# Fitting a minibinder to a GreA/GreB C-terminal domain protein

## The starting interface

The starting design is a helical, 76-residue minibinder set against a transcription elongation factor GreA/GreB C-terminal domain-containing protein from Gammaproteobacteria.

Target: MIKPFMHYLVRAIIEQLEQELSTAANASQQAHASATHSENIADNKYDTLAVEAAYLAHGQSMRIAELQQAIALYQQFKRPQFSAQSSIQLGALVCIEDDQGQQRHLLLGPAAGGLSLNRNGDIISLITPATPLGQALMGQTLDDEVLLQLNQQQQRFTIVSIE

Starting binder: SDEEIIKILAKYLIDYDPIEQFKTPFGKLFKEAIELLEKKPFKAFTEKEKKKFLLALKIFEIFYPNAYKEIVSLLQ

Predicted starting complex, target first:
Amino acid sequence: MIKPFMHYLVRAIIEQLEQELSTAANASQQAHASATHSENIADNKYDTLAVEAAYLAHGQSMRIAELQQAIALYQQFKRPQFSAQSSIQLGALVCIEDDQGQQRHLLLGPAAGGLSLNRNGDIISLITPATPLGQALMGQTLDDEVLLQLNQQQQRFTIVSIE
Amino acid sequence: SDEEIIKILAKYLIDYDPIEQFKTPFGKLFKEAIELLEKKPFKAFTEKEKKKFLLALKIFEIFYPNAYKEIVSLLQ
Repeated sequence: MIKPFMHYLVRAIIEQLEQELSTAANASQQAHASATHSENIADNKYDTLAVEAAYLAHGQSMRIAELQQAIALYQQFKRPQFSAQSSIQLGALVCIEDDQGQQRHLLLGPAAGGLSLNRNGDIISLITPATPLGQALMGQTLDDEVLLQLNQQQQRFTIVSIE
Repeated sequence: SDEEIIKILAKYLIDYDPIEQFKTPFGKLFKEAIELLEKKPFKAFTEKEKKKFLLALKIFEIFYPNAYKEIVSLLQ
């Protein structure tokens, strides 16, 4: 049951990244067209509209590159097998529970932090080890209690499953 | 409302954005926008500061469109 879902999960991630890449590519074409029109002879380096259009076009180009790299990473990704006795490492599907009993399903992946997926009604959020939440999860085991400081707020959670 | 936006922005950048992205031109822009709102309310911004902050929000939408939608819904 879990292993077939995990193959499906990586494929679902790639499919969603490809959809986001298509959306970003369309937005980049529109921003590029606007920036090219704004470059007409005015050549005003202090023109705020031209500067903003250039920033937005550059942002879309960086997003496209980020998405392309994420797709490549997930296409090459070989996920370890996990059990209830495993420590959390890259590739783990983890459920955490806060003090109020609210659960979050998290996939610790090589890229694409902030992406959400649906597993038969359950929402799975992607995180990476480069973030405070991802760093707090690395190396934890089942039933561990973790305290995480985020800005002015504390989060306390328990590891309730590792897959 | 403006303070809520800052808190959500900062949380999303900390939870999901690699720290190294603060080294890019966009990361610097996001950091400066957050720092400015920590110093004074948005309505005290000069016009130049308001435009810079709004640009940061437009760029944030590029990278985190679902998070941006959440921020906008909280403004409604």

Nothing here is assayed: all structures and effects on binding are model predictions.

On one side, binder Phe26, Leu55, Lys58, Ile59, Ile62 and Phe63 lie along a target helix, between Glu52 and Glu66. On the other, binder Asp15, Tyr16 and Pro18 meet strands and loops around target Arg104, Ile127 and Thr131. Each round mutates the parent, the best binder so far, which carries on unless a variant replaces it.

## Binder helices 1, 3 and 4

What does p.Leu29Met do in helix 3? Predicted binding is weaker. Binder Leu29 has no steady target contact, and the methionine variant cannot be placed reliably, so contacts offer no explanation.

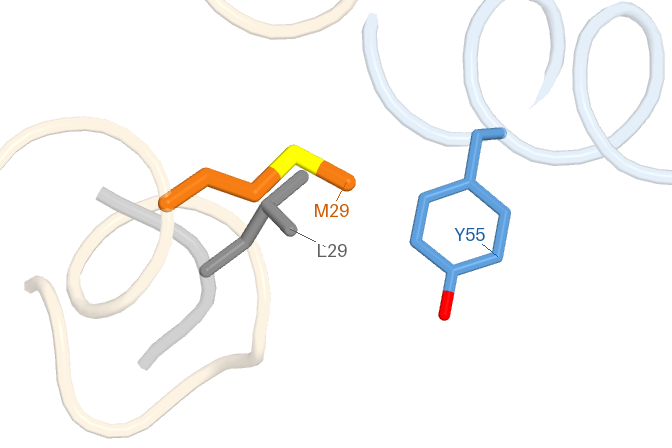
Binder p.Leu29Met is shown with target Tyr55, the old side chain gray, the new one orange and the target blue. The close-ups each come from a single predicted structure, whose polar contacts are dashed; the text follows the consensus of the predictions, so the two can differ.

How does p.Lys11His/p.Ile14Gln/p.Leu55Tyr fare? The calculation strongly disfavors it, and its placement is uncertain. Binder Lys11 and Ile14 only graze the target, while Leu55 rests on target Glu52 and Tyr55. A polar glutamine may suit the neighborhood of target Pro132 and Leu150 poorly, but no mutation is isolated.

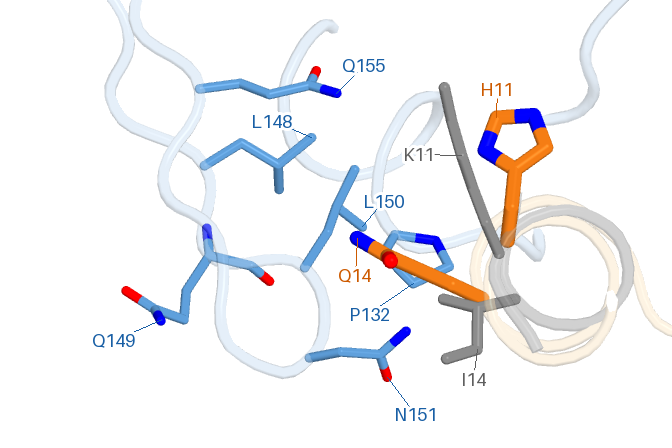
Binder p.Ile14Gln/p.Lys11His is overlaid on the parent's pose near target Pro132, Leu150 and Gln155.

What follows from p.Tyr16Leu/p.Phe26Glu/p.Ile62Asn? Predicted binding is much weaker, with no dependable pose. Leucine cannot reproduce binder Tyr16's hydrogen bond to target Arg104, and polar groups replace two hydrophobic contacts on the target helix. Both sides probably suffer.

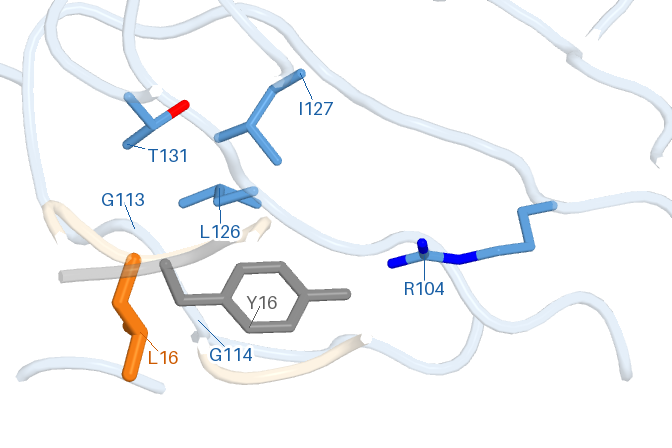
Binder p.Tyr16Leu is shown with target Arg104, Gly113, Gly114 and Ile127.

And p.Asp15Ser/p.Leu55Tyr? This pair is heavily disfavored by the calculation and has no settled position. Binder Asp15 hydrogen-bonds to target Thr131 through backbone, which serine could in principle preserve. Both variants carrying p.Leu55Tyr lose, suggesting crowding without proving it.

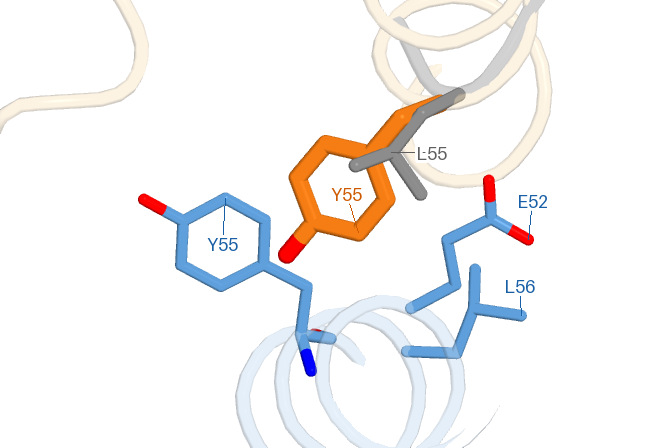
Binder p.Leu55Tyr is overlaid on the parent's pose beside target Glu52, Tyr55 and Leu56.

What comes of p.Ala10Ser/p.Ile59Tyr? Predicted binding weakens, and the arrangement is unresolved. Binder Ala10 just brushes target Asn151, whereas Ile59 nestles against target Tyr55 and Leu56, where a larger, hydroxyl-bearing ring may fit less well.

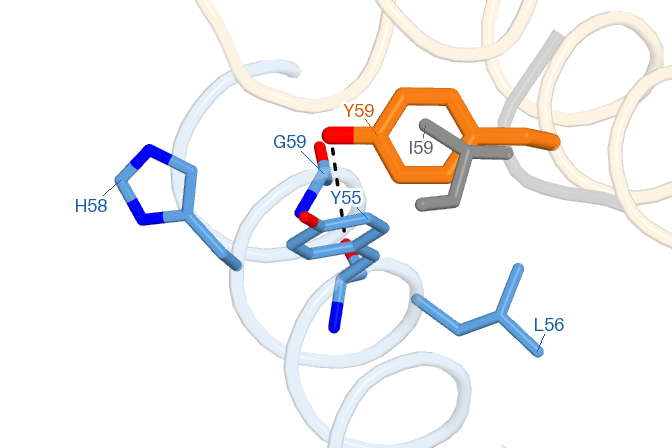
Binder p.Ile59Tyr is shown with target Tyr55, Leu56, His58 and Gly59.

## Around target Thr131

What is the effect of p.Asp17Gln/p.Leu29Met/p.Phe45Leu? Predicted binding is much stronger, and this becomes the parent. In the binder's loops, Gln17 skims target Ala130, Thr131 and Pro132, while Leu45 makes no lasting contact. Binder Met29, disfavored alone earlier, now leans on target Tyr55.

The unmutated binder Ile19 also gains a backbone hydrogen bond with target Ala130 and packing against Thr131 and Gln135. Removing the charge at 17 may help this segment settle, though the three mutations share the credit.

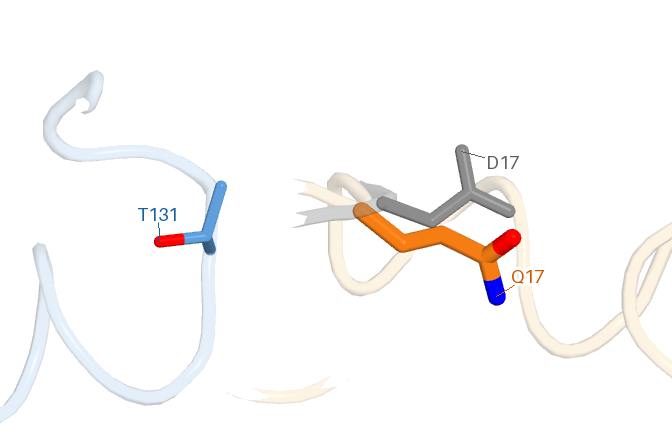
Binder p.Asp17Gln is shown beside target Thr131.

Where does p.Gln17Tyr/p.Phe22Met lead? The calculation favors it, so both mutations are kept. Binder Tyr17 makes the same glancing contacts as glutamine, and Met22 in helix 2 retains target Pro132 but gives up Leu150. These contacts do not account for the gain.

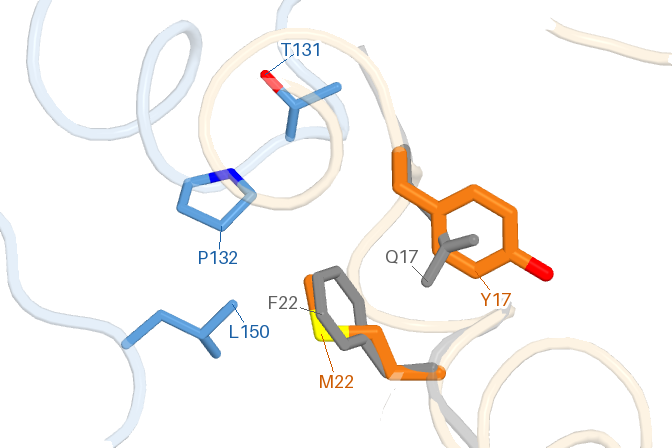
Binder p.Gln17Tyr/p.Phe22Met is shown with target Thr131, Pro132 and Leu150.

What happens with p.Asp15Trp in helix 1? Predicted binding strengthens, giving a new parent. In the preceding design, binder Asp15 forms a salt bridge with target Arg104 and touches Leu133. Tryptophan spreads across target Ile96, Arg104, Leu106, Leu133 and Phe157, keeps the backbone bond to Thr131 and adds a hydrogen bond to Gln155. Covering this largely nonpolar patch apparently outweighs losing both the salt bridge and binder Tyr16's bond to target Arg104.

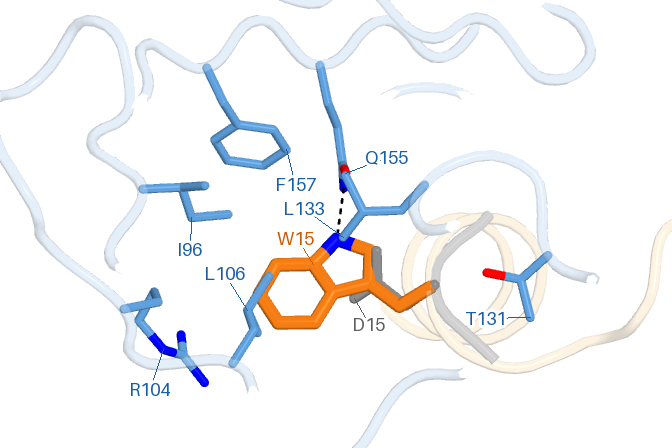
Binder p.Asp15Trp is shown among target Ile96, Arg104, Leu106, Leu133, Gln155 and Phe157.

## Along the target's strands and loops

How does p.Lys7Ser/p.Ile34Ala compare? Predicted binding is far weaker. Both shorter side chains lose touch: binder residue 7 with target Gln153, and residue 34 with target Asn151. Binder Ile6 also leaves target Gln153, so the grip on this turn seems to loosen despite a salt bridge gained elsewhere.

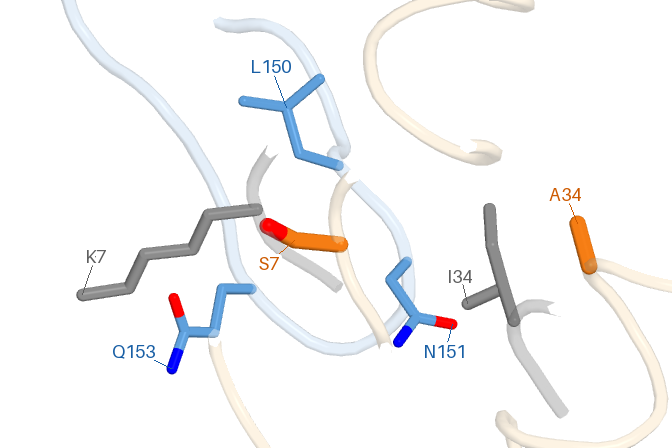
Binder p.Ile34Ala/p.Lys7Ser is shown with target Leu150, Asn151 and Gln153.

What does p.Ile14Phe/p.Phe26Ser/p.Ile59Trp bring? It is strongly disfavored by the calculation. Binder Ile14, by now seated on target Leu148, Leu150 and Gln155, has a backbone bond with Leu133; phenylalanine reaches only Leu150 and Asn151. Binder Ser26 gives up most of the ring's contact with the target helix. Binder Trp59 extends to target Gly59 and Met62, evidently without compensating.

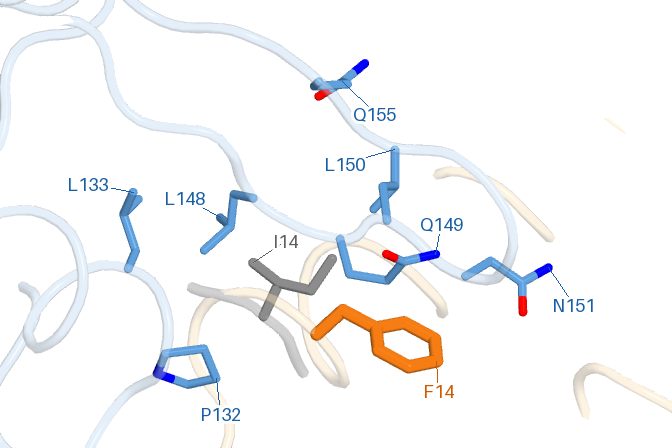
Binder p.Ile14Phe is shown near target Leu133, Leu148, Leu150 and Asn151.

What about p.Lys7Arg/p.Tyr16Ser/p.Glu38Asp? Predicted binding falls sharply, and no trustworthy pose emerges. In the parent, binder Tyr16 covers target Gly113, Gly114, Leu126 and Ile127, while Glu38 hydrogen-bonds to target Asn151 and the Gln152 backbone. Shortening either could cost contact; the arginine's part is unknown.

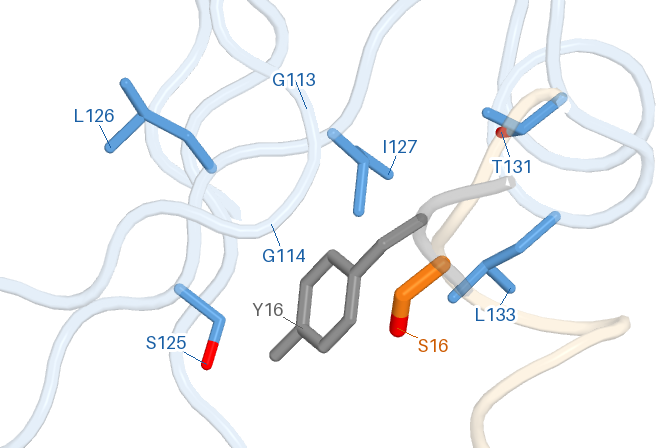
Binder p.Tyr16Ser is shown with target Gly113, Gly114, Leu126 and Ile127.

How is p.Tyr17Asp/p.Ile19Val judged? The calculation disfavors it by a wide margin. The restored binder Asp17 grazes only target Thr131. Binder Val19 loses isoleucine's packing and its backbone bond with target Ala130, suggesting that the mutations together unseat this segment.

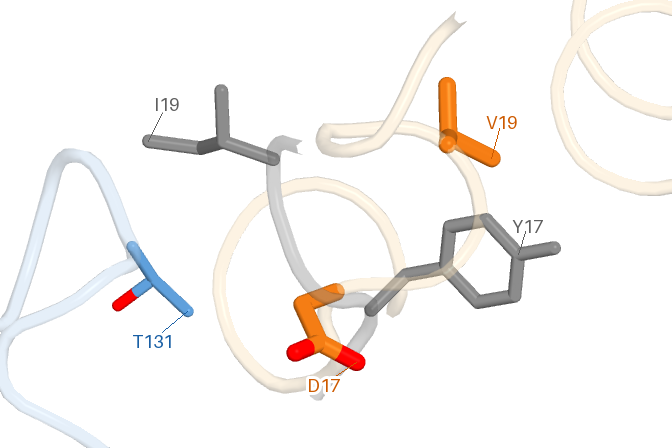
Binder p.Ile19Val/p.Tyr17Asp is shown near target Thr131, with the old binder overlaid on the new pose.

## The helical face and the surfaces opposite

What does p.Ile62Glu do in helix 4? Predicted binding is weaker. Binder Ile62 lies across target Leu56, Gly59, Gln60 and Arg63. Glutamate might be expected to pair with that arginine, yet holds no steady contact. The site appears to reward nonpolar packing over complementary charge.

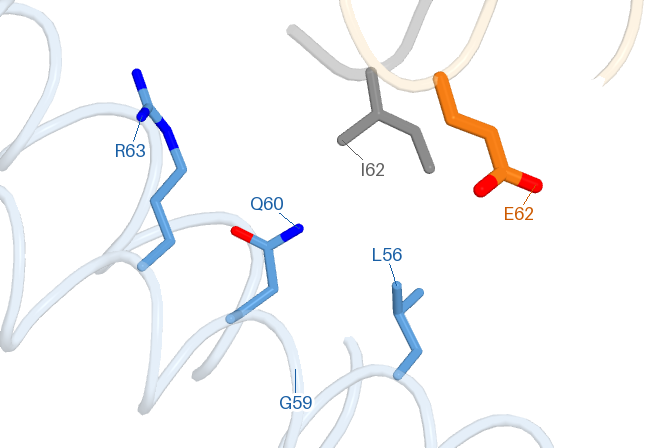
Binder p.Ile62Glu is shown with target Leu56, Gly59, Gln60 and Arg63.

What results from p.Ile19Met/p.Glu38Pro? Much weaker binding is predicted. Binder Met19 keeps isoleucine's contacts, while Pro38 loses the hydrogen bonds to target Asn151 and Gln152. Proline, which can also distort helix 3, is the likelier cause, though it is not tested alone.

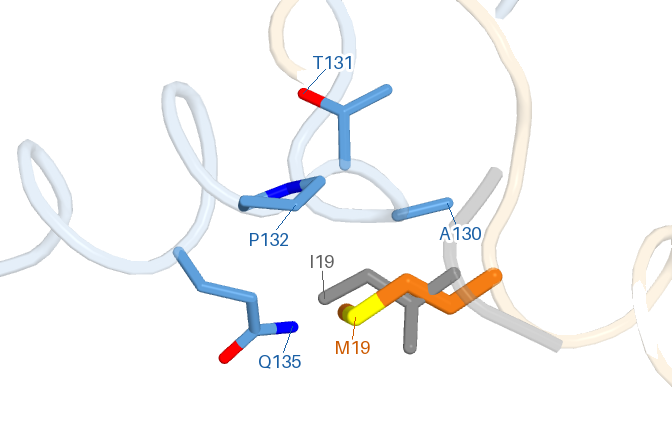
Binder p.Ile19Met is shown with target Ala130, Thr131, Pro132 and Gln135.

How does the calculation treat p.Tyr16Glu/p.Ile62Tyr? It strongly disfavors the pair and cannot position the binder with confidence. Glutamate swaps a flat ring for a charge beside target Leu126 and Ile127, while tyrosine may be too bulky against the target helix.

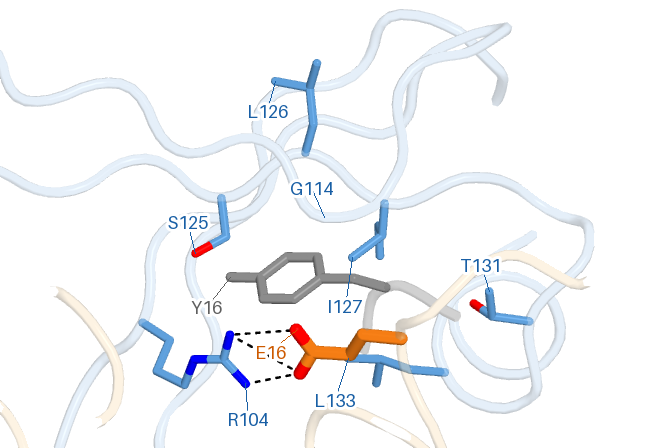
Binder p.Tyr16Glu is shown near target Arg104, Gly114, Leu126 and Ile127.

What changes with p.Trp15Met/p.Ile59Phe? Predicted binding is substantially weaker. Binder Met15 keeps target Arg104, Leu133 and the Thr131 bond, but misses Ile96, Leu106, Gln155 and Phe157, suggesting it underfills the patch. Binder Phe59 retains its partners, although neighboring Leu55 and Ile62 each lose one, so it may contribute too.

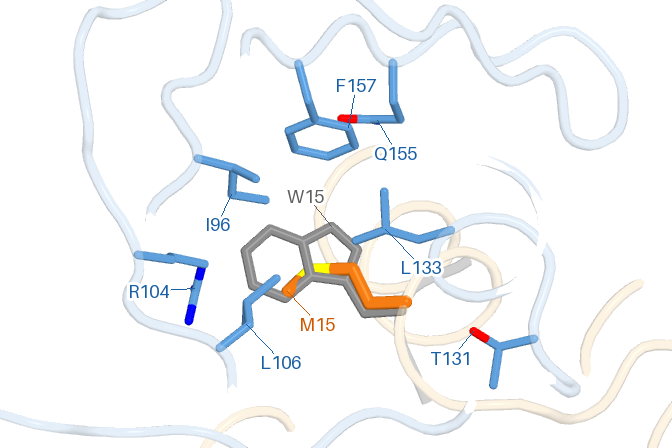
Binder p.Trp15Met is shown among target Ile96, Arg104, Leu106, Leu133 and Phe157.

Where does p.Ile34Val/p.Leu55Val/p.Phe63Leu land? The calculation puts it far below the parent. All three side chains shrink: binder Val34 scarcely reaches target Asn151, Val55 loses target Tyr55, and Leu63 only brushes target Gly59 and Arg63. Small packing losses plausibly add up.

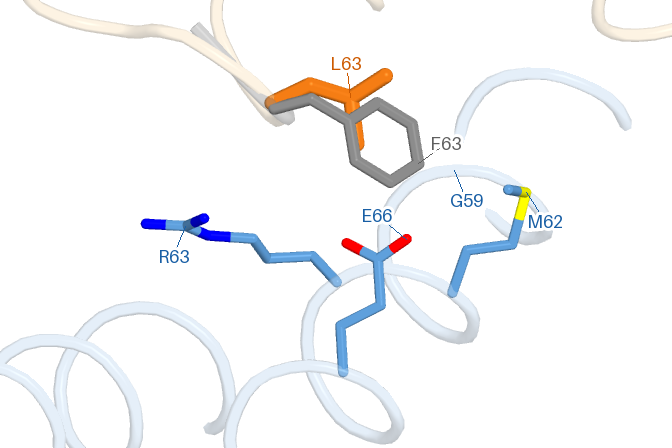
Binder p.Phe63Leu is shown with target Gly59, Met62, Arg63 and Glu66.

What does p.Tyr17Val do on its own? Predicted binding weakens. Both residues contact the target lightly, but with valine, binder Met22 leaves target Pro132 and binder Ile34 leaves target Asn151. Tyrosine may help indirectly by positioning other parts of the binder.

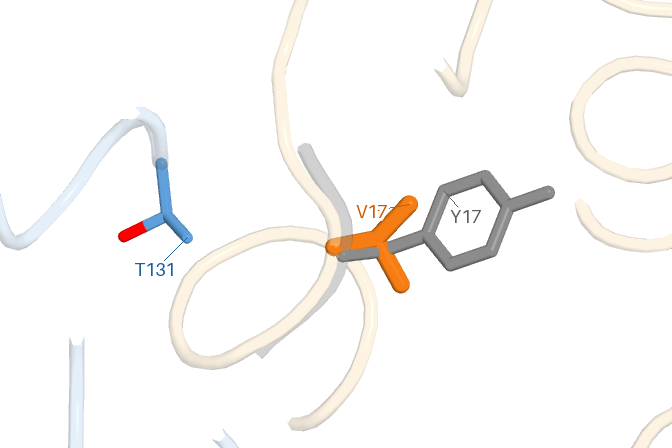
Binder p.Tyr17Val is shown beside target Thr131.

And p.Lys11Ser? The calculation disfavors it. Serine removes a positive charge near target Arg104 and hydrogen-bonds to target Gln155, both seemingly helpful. Binder Ile34 loses target Asn151, but the contacts leave the result largely unexplained.

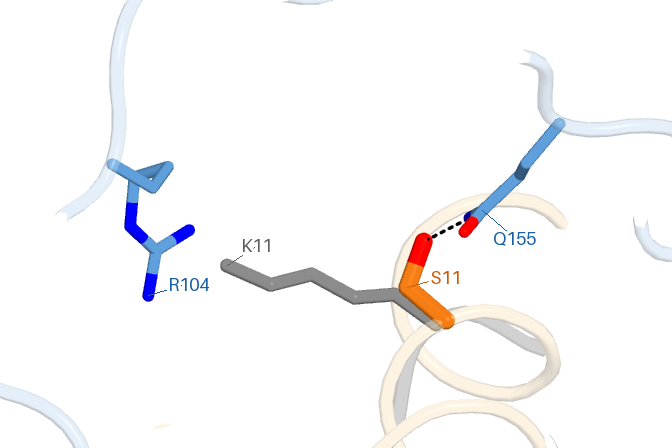
Binder p.Lys11Ser is shown with target Arg104 and Gln155.

## The whole interface

The best design is the parent established in round 8, carrying p.Asp15Trp/p.Asp17Tyr/p.Phe22Met/p.Leu29Met/p.Phe45Leu. Its predicted binding is much stronger than the starting design's, and its interface is modelled with confidence.

Final binder: SDEEIIKILAKYLIWYYPIEQMKTPFGKMFKEAIELLEKKPFKALTEKEKKKFLLALKIFEIFYPNAYKEIVSLLQ

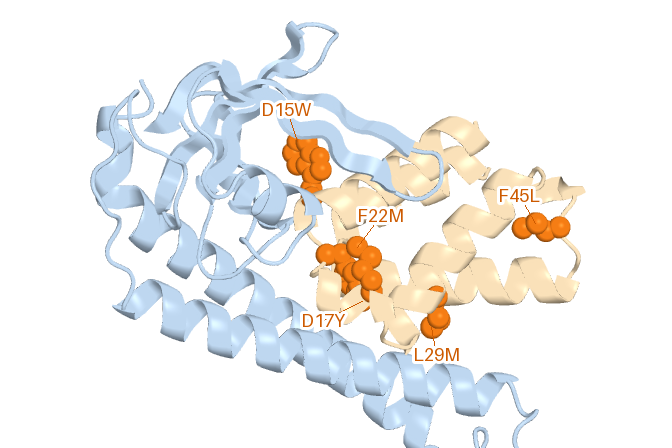
The whole final complex shows the target in pale blue, the binder in pale orange and side chains that differ from the start as orange spheres.

The predictions favor a large aromatic at binder position 15, with tryptophan covering the patch around target Ile96, Leu106 and Phe157. Beside it, they favor binder Ile14 against target Leu148 and Leu150, Tyr16 over target Gly113 and Gly114, and Ile19 at the Ala130 loop. Binder Ile34 and Glu38 supply packing and hydrogen bonds at target Asn151 and Gln152.

Along the target helix, the predictions favor nonpolar side chains of the existing sizes: binder Phe26, Leu55, Ile59, Ile62 and Phe63. Single mutations directly support Trp15, Tyr17, Ile62 and Lys11; the other preferences rest on combined mutations and modelled contacts.

The calculation argues against shrinking these contact residues, placing aromatics at binder 55 or 59, or putting proline at 38. It also cautions against trading packing for charge: acids at binder 15 and 62 lose to tryptophan and isoleucine, even with a target arginine close by.